Mutations in a nanobody against a 2Fe-2S ferredoxin-type protein

The target was a 2Fe-2S ferredoxin-type domain-containing protein.

Target sequence: MPAFPVLVQPSGLRFEADADSTLLAAAQAAGIKLPSSCRNGTCRACMCLMLEGEIAYRIEWPGLSRDEKEEGWILPCVAQARSPLEIQSLQAAPLEPAPPAPPRPLTGARR

Starting nanobody, numbered sequentially rather than by an antibody scheme: QVQLQESGGGLVQAGGSLRLSCAASGSSGRIGNAGWYRQAPGKQRELVAHSINEANIDYADSVKGRFTISRDNAKNTVYLQMNSLKPEDTAVYYCNAILVLSEILLRIYWGQGTQVTVSS

Here is the predicted structure of the unmutated complex.
């Protein structure tokens, strides 16, 4: 069963997600806290930016507009990895003490 | 199959101009969030210009006022107009873009790169 590495910026946290797990569930299994609330794709509390990779949603109607999808926003609570991923989640943290400071503004943030 | 293809690179004298193109082919998906990056030998890849949509555009400080990102949605193509080129702009230029392939599939693609060489 393929598992894909997921890199979380700016923290540098890493976890693996198999194709059958949501990103949220995989992160939690790896001891990484990602934002969440409803966990069914409707409240958008888990919304984060995809910087690299490919995902598929396990539900037909994720709570994102076409414009938001085109801007790179994803919902980890219902998204499944289809490739190695890089995501930006400013509030991502280990279940242990807090990680490094938030990322810089968009200019230069992807260096 | 879906590909991003850069073109428009080449050799140009300092002070000159080039226009890079990044075209998506093999997909009915529209280019969404897109960017231009560059990598000079021995250096890390750096962001040059980024376009979230037509209204949200950002540039690296080193190229502000000289480079302009734009897009033509009818041709599914993103451009980088590069004016007042300097030898320091010499690098391989890459584009990337997100494509929404279906209601449930999103993927970020990278082009293969195009060489820009600015001679003194």
């Amino acid at each position: 069963m393929p598992a894909f590495p997921v890199l979380v910026q700016p923290s540098g946290l890493r976890f693996e997600a198999d194709a059958d797990s949501t990103l949220l569930a995989a992160a939690q299994a790896a001891g990484i806290k990602l934002p969440s609330s409803c966990r069914n794709g409707t409240c958008r509390a888990c919304m984060c930016l995809m910087l690299e990779g490919e995902i598929a949603y396990r539900i037909e109607w994720p709570g994102l507009s076409r414009d938001e999808k085109e801007e790179g926003w994803i919902l980890p609570c219902v998204a499944q990895a289809r490739s190695p991923l890089e995501i930006q989640s400013l509030q991502a943290a280990p279940l242990e003490p807090a990680p490094p400071a938030p990322p810089r503004p968009l200019t230069g943030a992807r260096r | 199959q879906v590909q991003l293809q850069e073109s428009g690179g080449g050799l140009v004298q300092a002070g000159g101009s080039l226009r890079l193109s990044c075209a998506a082919s093999g997909s009915s998906g529209r280019i969404g969030n897109a960017g231009w990056y560059r990598q000079a030998p021995g250096k890390q890849r750096e962001l040059v210009a980024h376009s979230i949509n037509e209204a949200n555009i950002d540039y690296a400080d080193s190229v502000k006022g000289r480079f302009t990102i734009s897009r033509d949605n009818a041709k599914n193509t993103v451009y980088l107009q590069m004016n007042s080129l300097k030898p320091e702009d010499t690098a391989v230029y890459y584009c990337n873009a997100i494509l929404v392939l279906s209601e449930i599939l999103l993927r970020i693609y990278w082009g293969q790169g195009t060489q820009v060489t600015v001679s003194s």

All structures and binding changes described here were predicted by a computational model, not measured.

The first design combined the nanobody mutations R30H, N53L and L106G, and scored far below the starting sequence, which remained the reference (the best design so far). It had no reliable bound structure. In the reference, R30 in CDR1 formed a salt bridge with target E70, N53 in CDR2 grazed target E71, and L106 in CDR3 packed against target I55 and K69. Losing the charge or the leucine side chain may have mattered, but the effects could not be separated.

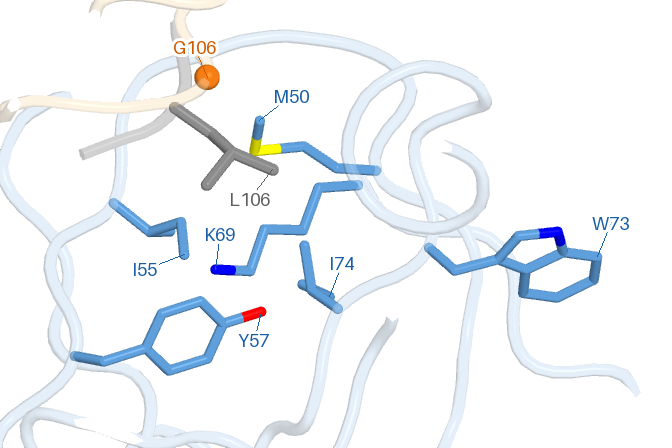
L106G laid onto the reference pose near target I55, Y57 and K69, with the old side chain gray, the new residue orange and target residues blue. Only one of the repeated predictions is pictured each time, with dashes for its possible hydrogen bonds; the text counts only contacts that most of the models share.

With G32I, I104L and L105I, predicted affinity decreased sharply. The model could not place this nanobody with confidence. G32 had only brushed target E70, while I104 had paired its backbone with target Y57 and packed on Y57 and E60, and L105 had rested on target A56. Those contacts did not reveal which mutation was responsible.

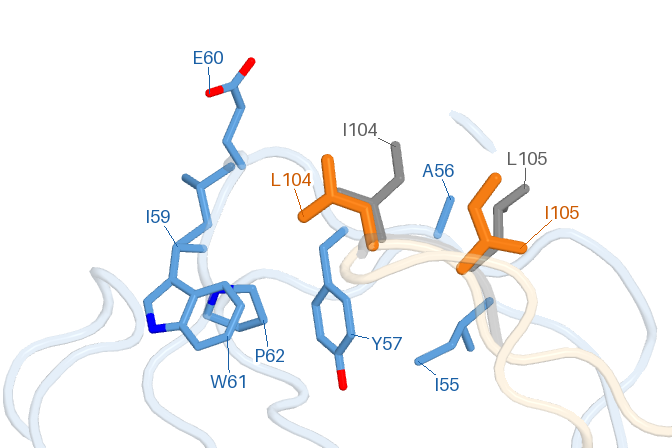
I104L and L105I beside target A56, Y57 and E60.

G32R alone was predicted to stabilize the complex and became the reference. Where glycine had offered no side chain, arginine lay against target E70 and E71 and formed a salt bridge with E71. A long, positive side chain plausibly suited this acidic helix. The nanobody's R30, I52 and N53 also gained packing, although I98 lost its contact with target E70.

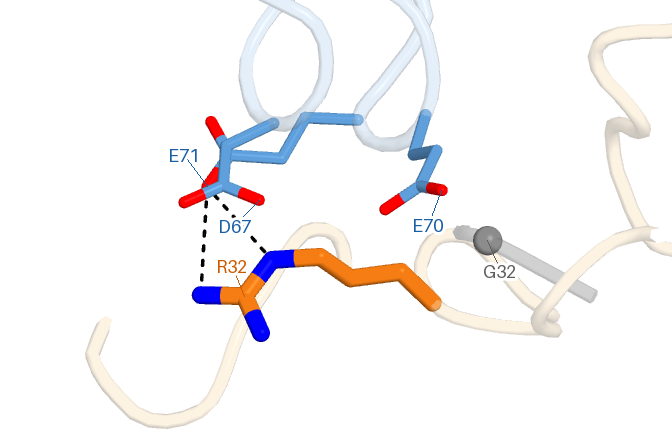
G32R with target D67, E70 and E71.

Adding R30A, L105I and I108V increased predicted affinity again, and all three were carried forward. Position 30 gave up salt bridges with target D67 and E70, while the nanobody's R32 gained one with D67. I105 kept contact with target E54 but not A56. V108 retained packing on target E52 and a backbone hydrogen bond to G53, but no longer reached M50 or L51. The mostly lost contacts did not explain the gain, though R32 may have taken over the role of R30.

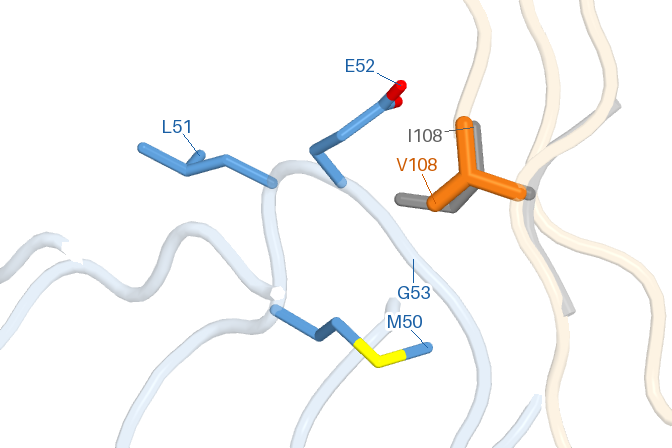
I108V beside target M50, L51, E52 and G53.

N33Q, L106W and R107K together were predicted to diminish binding greatly. No dependable pose emerged. N33 had hydrogen-bonded to the backbone of target E70 and E71, and R107 had formed a salt bridge with target E54. A longer amide at 33 or a bulky ring at 106 might have fitted poorly, but neither was isolated.

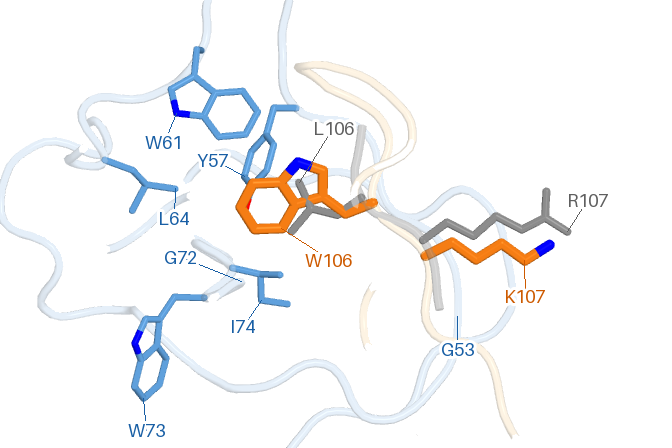
L106W and R107K with target G53, Y57, W61 and W73.

The single mutation N33A also scored far below the reference. The binding pose became uncertain. Alanine could still offer a backbone hydrogen bond to target E70, but lacked the amide that reached the backbone of E71. This suggested that the asparagine side chain helped anchor CDR1.

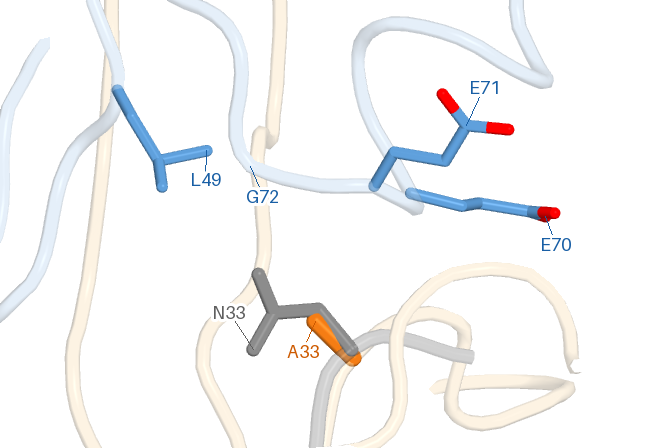
N33A laid onto the reference pose near target E70, E71 and G72.

Predicted affinity was lower with I104N. The backbone hydrogen bond to target Y57 and the packing on E60 survived, but packing on Y57 disappeared. The polar asparagine was probably a poorer partner for the tyrosine than isoleucine had been.

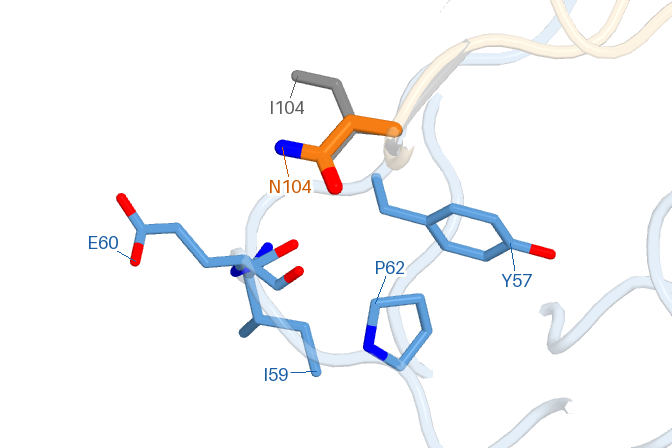
I104N beside target Y57, I59 and E60.

The combination of N53D, N96D and I98P was predicted to destabilize the complex severely. N53 had hydrogen-bonded to target E71, whereas aspartate set a like charge beside it. Position 96 still only skimmed target L51, and proline at 98 still touched target G72. Elsewhere, despite some new packing, N33 lost its backbone bond to target E70 and L106 lost contact with target K69. Charge repulsion and a loop distorted by proline could both have contributed.

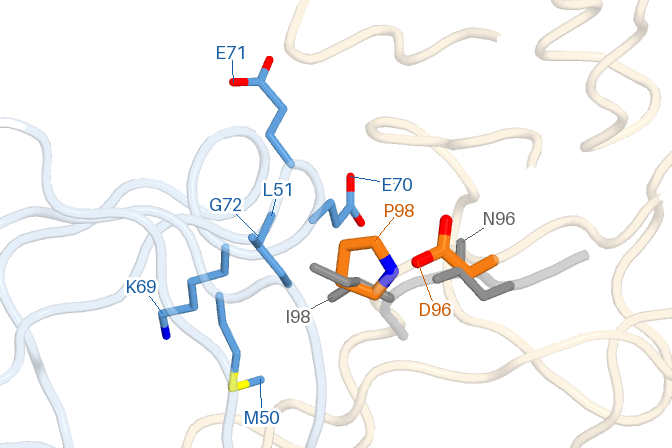
I98P and N96D near target L51, E70 and G72.

L106V with R107S left predicted affinity about the same, so the reference was kept. Valine preserved the backbone bond and packing with target I55, exchanging contact with K69 for M50. Serine replaced the salt bridge to target E54 with a hydrogen bond. The charge at 107 thus appeared dispensable, at least alongside valine.

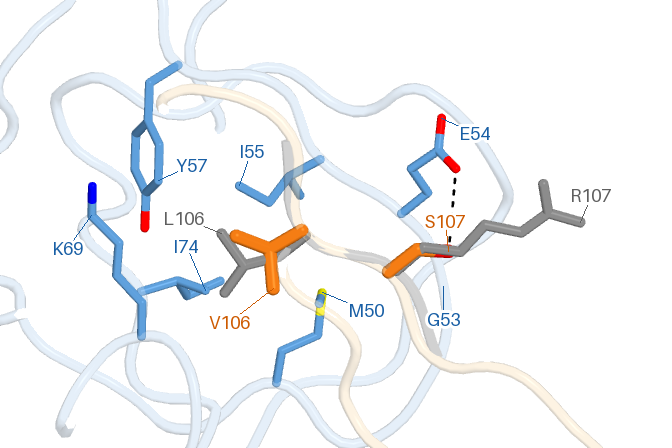
L106V and R107S with target M50, E54, I55 and K69.

A design carrying I105T and L106F scored far below the reference. Its placement on the target was unreliable. Threonine made the side chain next to target E54 more polar, and phenylalanine added bulk where leucine had lain against I55 and K69. As with tryptophan, crowding at 106 was possible but unproven.

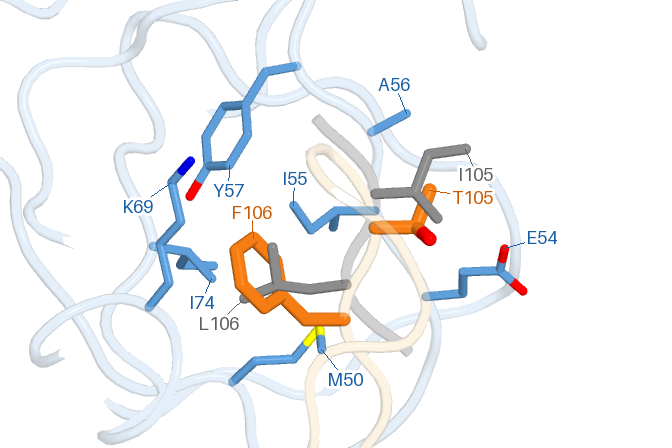
L106F and I105T near target E54, I55, Y57 and K69.

Predicted affinity fell steeply with A30K, N96E and L106E. Again the model found no convincing pose. A30 and N96 had made only marginal contact, with target E70 and L51 respectively, whereas L106 had been well packed. Two new carboxylates may have been unwelcome against this largely acidic surface.

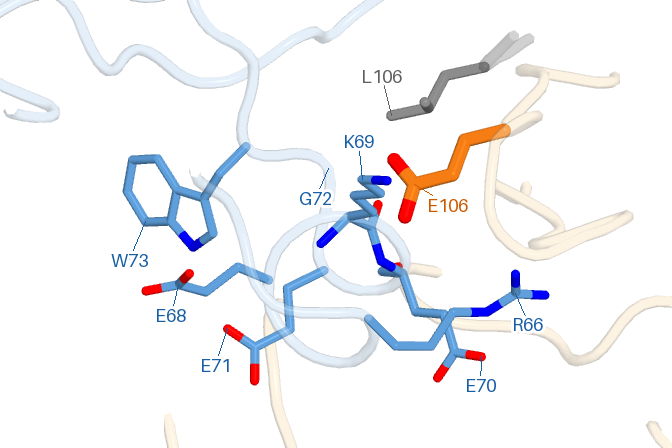
L106E laid onto the reference pose, with target K69, E70, E71 and W73.

G29S with L106Q was predicted to boost binding, and this design became the reference. Glutamine kept leucine's backbone bond to target I55 and its packing on I55 and K69. It also packed on target Y57 and hydrogen-bonded to that residue and to the backbone of K69 and W73. S29 came lightly against target R66 and E70, which glycine had not, and A30 gained a backbone hydrogen bond to E70. A neutral amide satisfying polar groups around position 106 was a likely explanation, although G29S could have shared the credit.

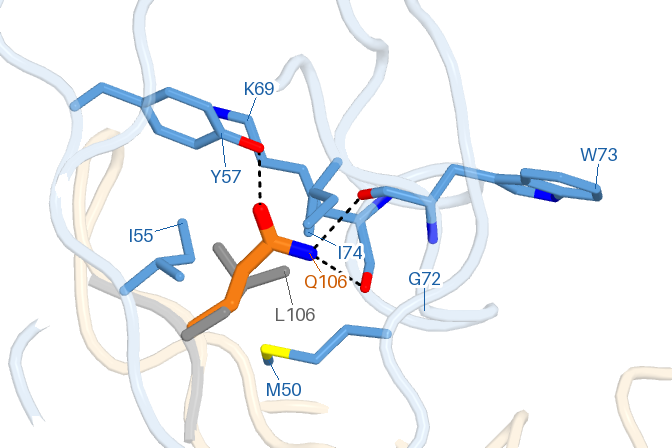
L106Q among target I55, Y57, K69 and W73.

S28T, I98N and I104R together scored level with the new reference and were not kept. Position 28 stayed at the fringe of target R66. N98 retained packing on target G72 and added hydrogen bonds to the backbone of K69 and E70. R104 traded packing on target Y57 for another hydrogen bond to its backbone, so gains and losses may have cancelled.

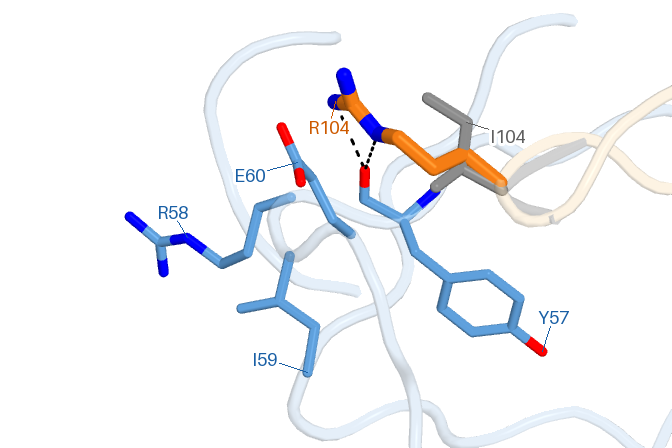
I104R near target Y57, R58 and E60.

On its own, I98N made no appreciable difference to predicted affinity. Asparagine again touched target G72, as isoleucine had, but now hydrogen-bonded to the backbone of M50. The shifting partners suggested that this amide had no strongly preferred arrangement.

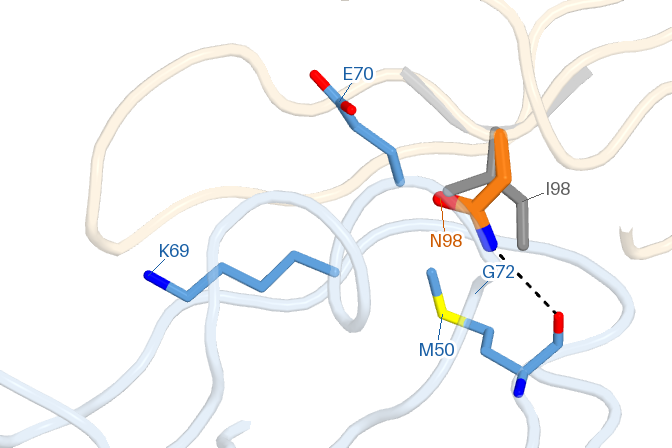
I98N with target M50, K69, E70 and G72.

Pairing I98N with I104R likewise left predicted affinity essentially unchanged. N98 bonded to the backbone of target K69 and E70. R104 made the extra bond to the Y57 backbone and packed on target I59 and E60 instead of Y57 and E60. Omitting S28T therefore seemed to matter little.

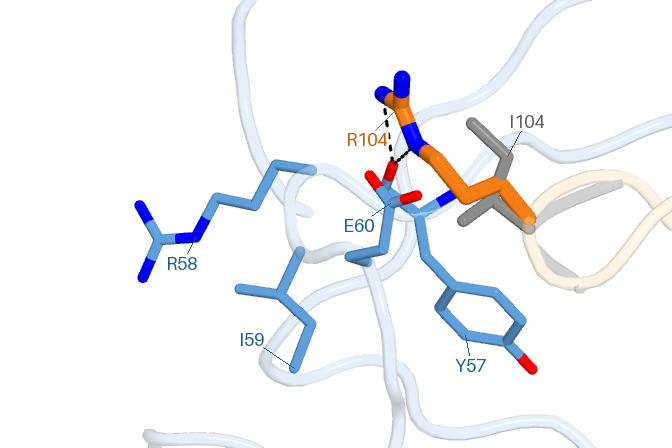
I104R beside target Y57, I59 and E60.

I104R alone was predicted to destabilize the complex greatly. With no trustworthy pose, the contacts could not show why. Giving up isoleucine's packing on target Y57 may have carried a cost that I98N had offset, although the uncertain structure made the size of that cost doubtful.

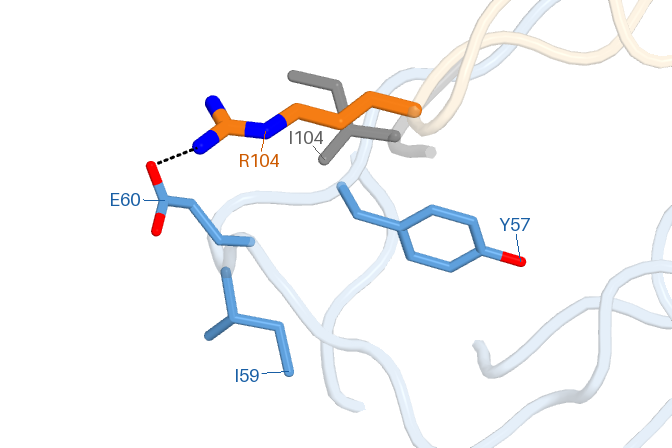
I104R with target Y57, I59 and E60.

S28T with I104R scored below the reference. T28, like serine, hardly reached target R66. R104 hydrogen-bonded to the backbone of target Y57 without packing on that residue, and lay close to the like charge of target R82. Arginine at 104 had thus matched the reference only when N98 was present.

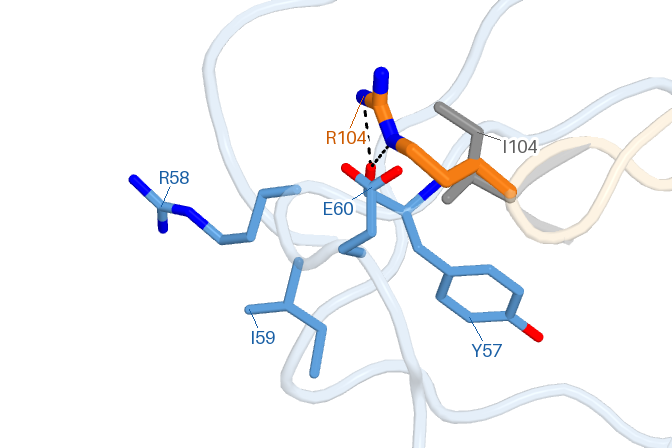
I104R near target Y57, R58, I59 and E60.

S28A with N53D lowered predicted affinity. Alanine lost the faint contact with target R66, while aspartate replaced the hydrogen bond and packing on target E71 with a close approach of two negative charges. Repulsion was the likelier cause, consistent with the earlier design containing N53D, though that mutation was never tested alone.

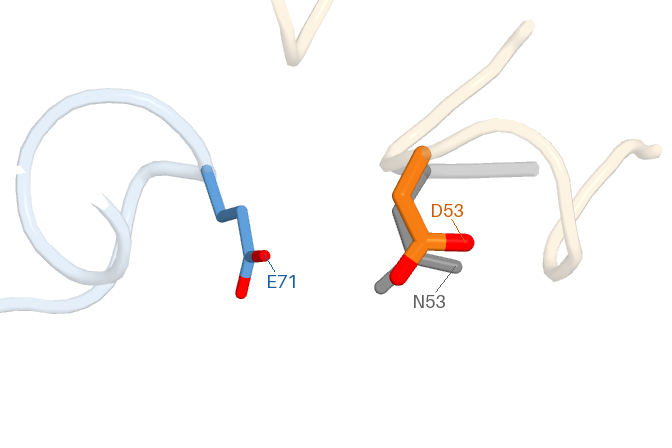
N53D beside target E71.

The best design overall was the reference established by G29S and L106Q, which also carried R30A, G32R, L105I and I108V. It scored far above the starting nanobody, and its interface was predicted with confidence.

Final sequence: QVQLQESGGGLVQAGGSLRLSCAASGSSSAIRNAGWYRQAPGKQRELVAHSINEANIDYADSVKGRFTISRDNAKNTVYLQMNSLKPEDTAVYYCNAILVLSEIIQRVYWGQGTQVTVSS

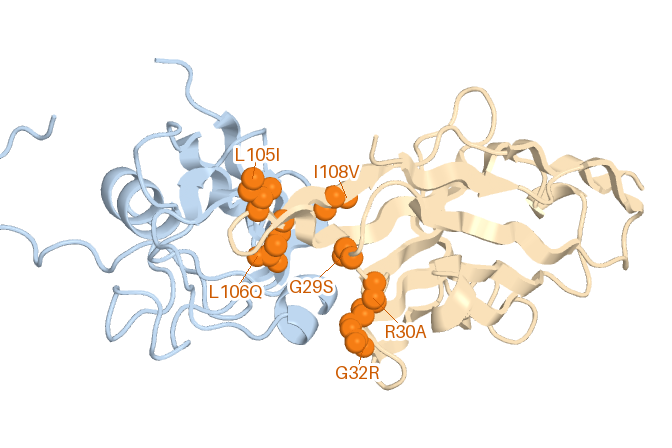
The final complex, with the target pale blue, the nanobody pale orange and the side chains that differ from the start as orange spheres.

The predictions favored a binder that engaged two features of this target. At the acidic helix bearing D67, E70 and E71, they favored arginine at nanobody position 32, asparagine at 33 to bond with the target backbone, and a neutral hydrogen-bonding residue at 53. Along target G53 to Y57, they favored backbone pairing through CDR3 positions 104, 106 and 108, with isoleucine at 104 to pack on Y57 and glutamine at 106 to link the strand to K69 and W73. Salt bridges from nanobody E103 to target K69 and from R107 to target E54 completed the interface, with W110 against target E52, although 107 appeared to tolerate serine and 98 accepted asparagine.

The predictions disfavored removing the amide at 33, placing a negative charge beside target E71, and replacing I104 with a polar residue alone. Glycine, aromatic rings and glutamate at 106 also looked best avoided, though each appeared only alongside other mutations.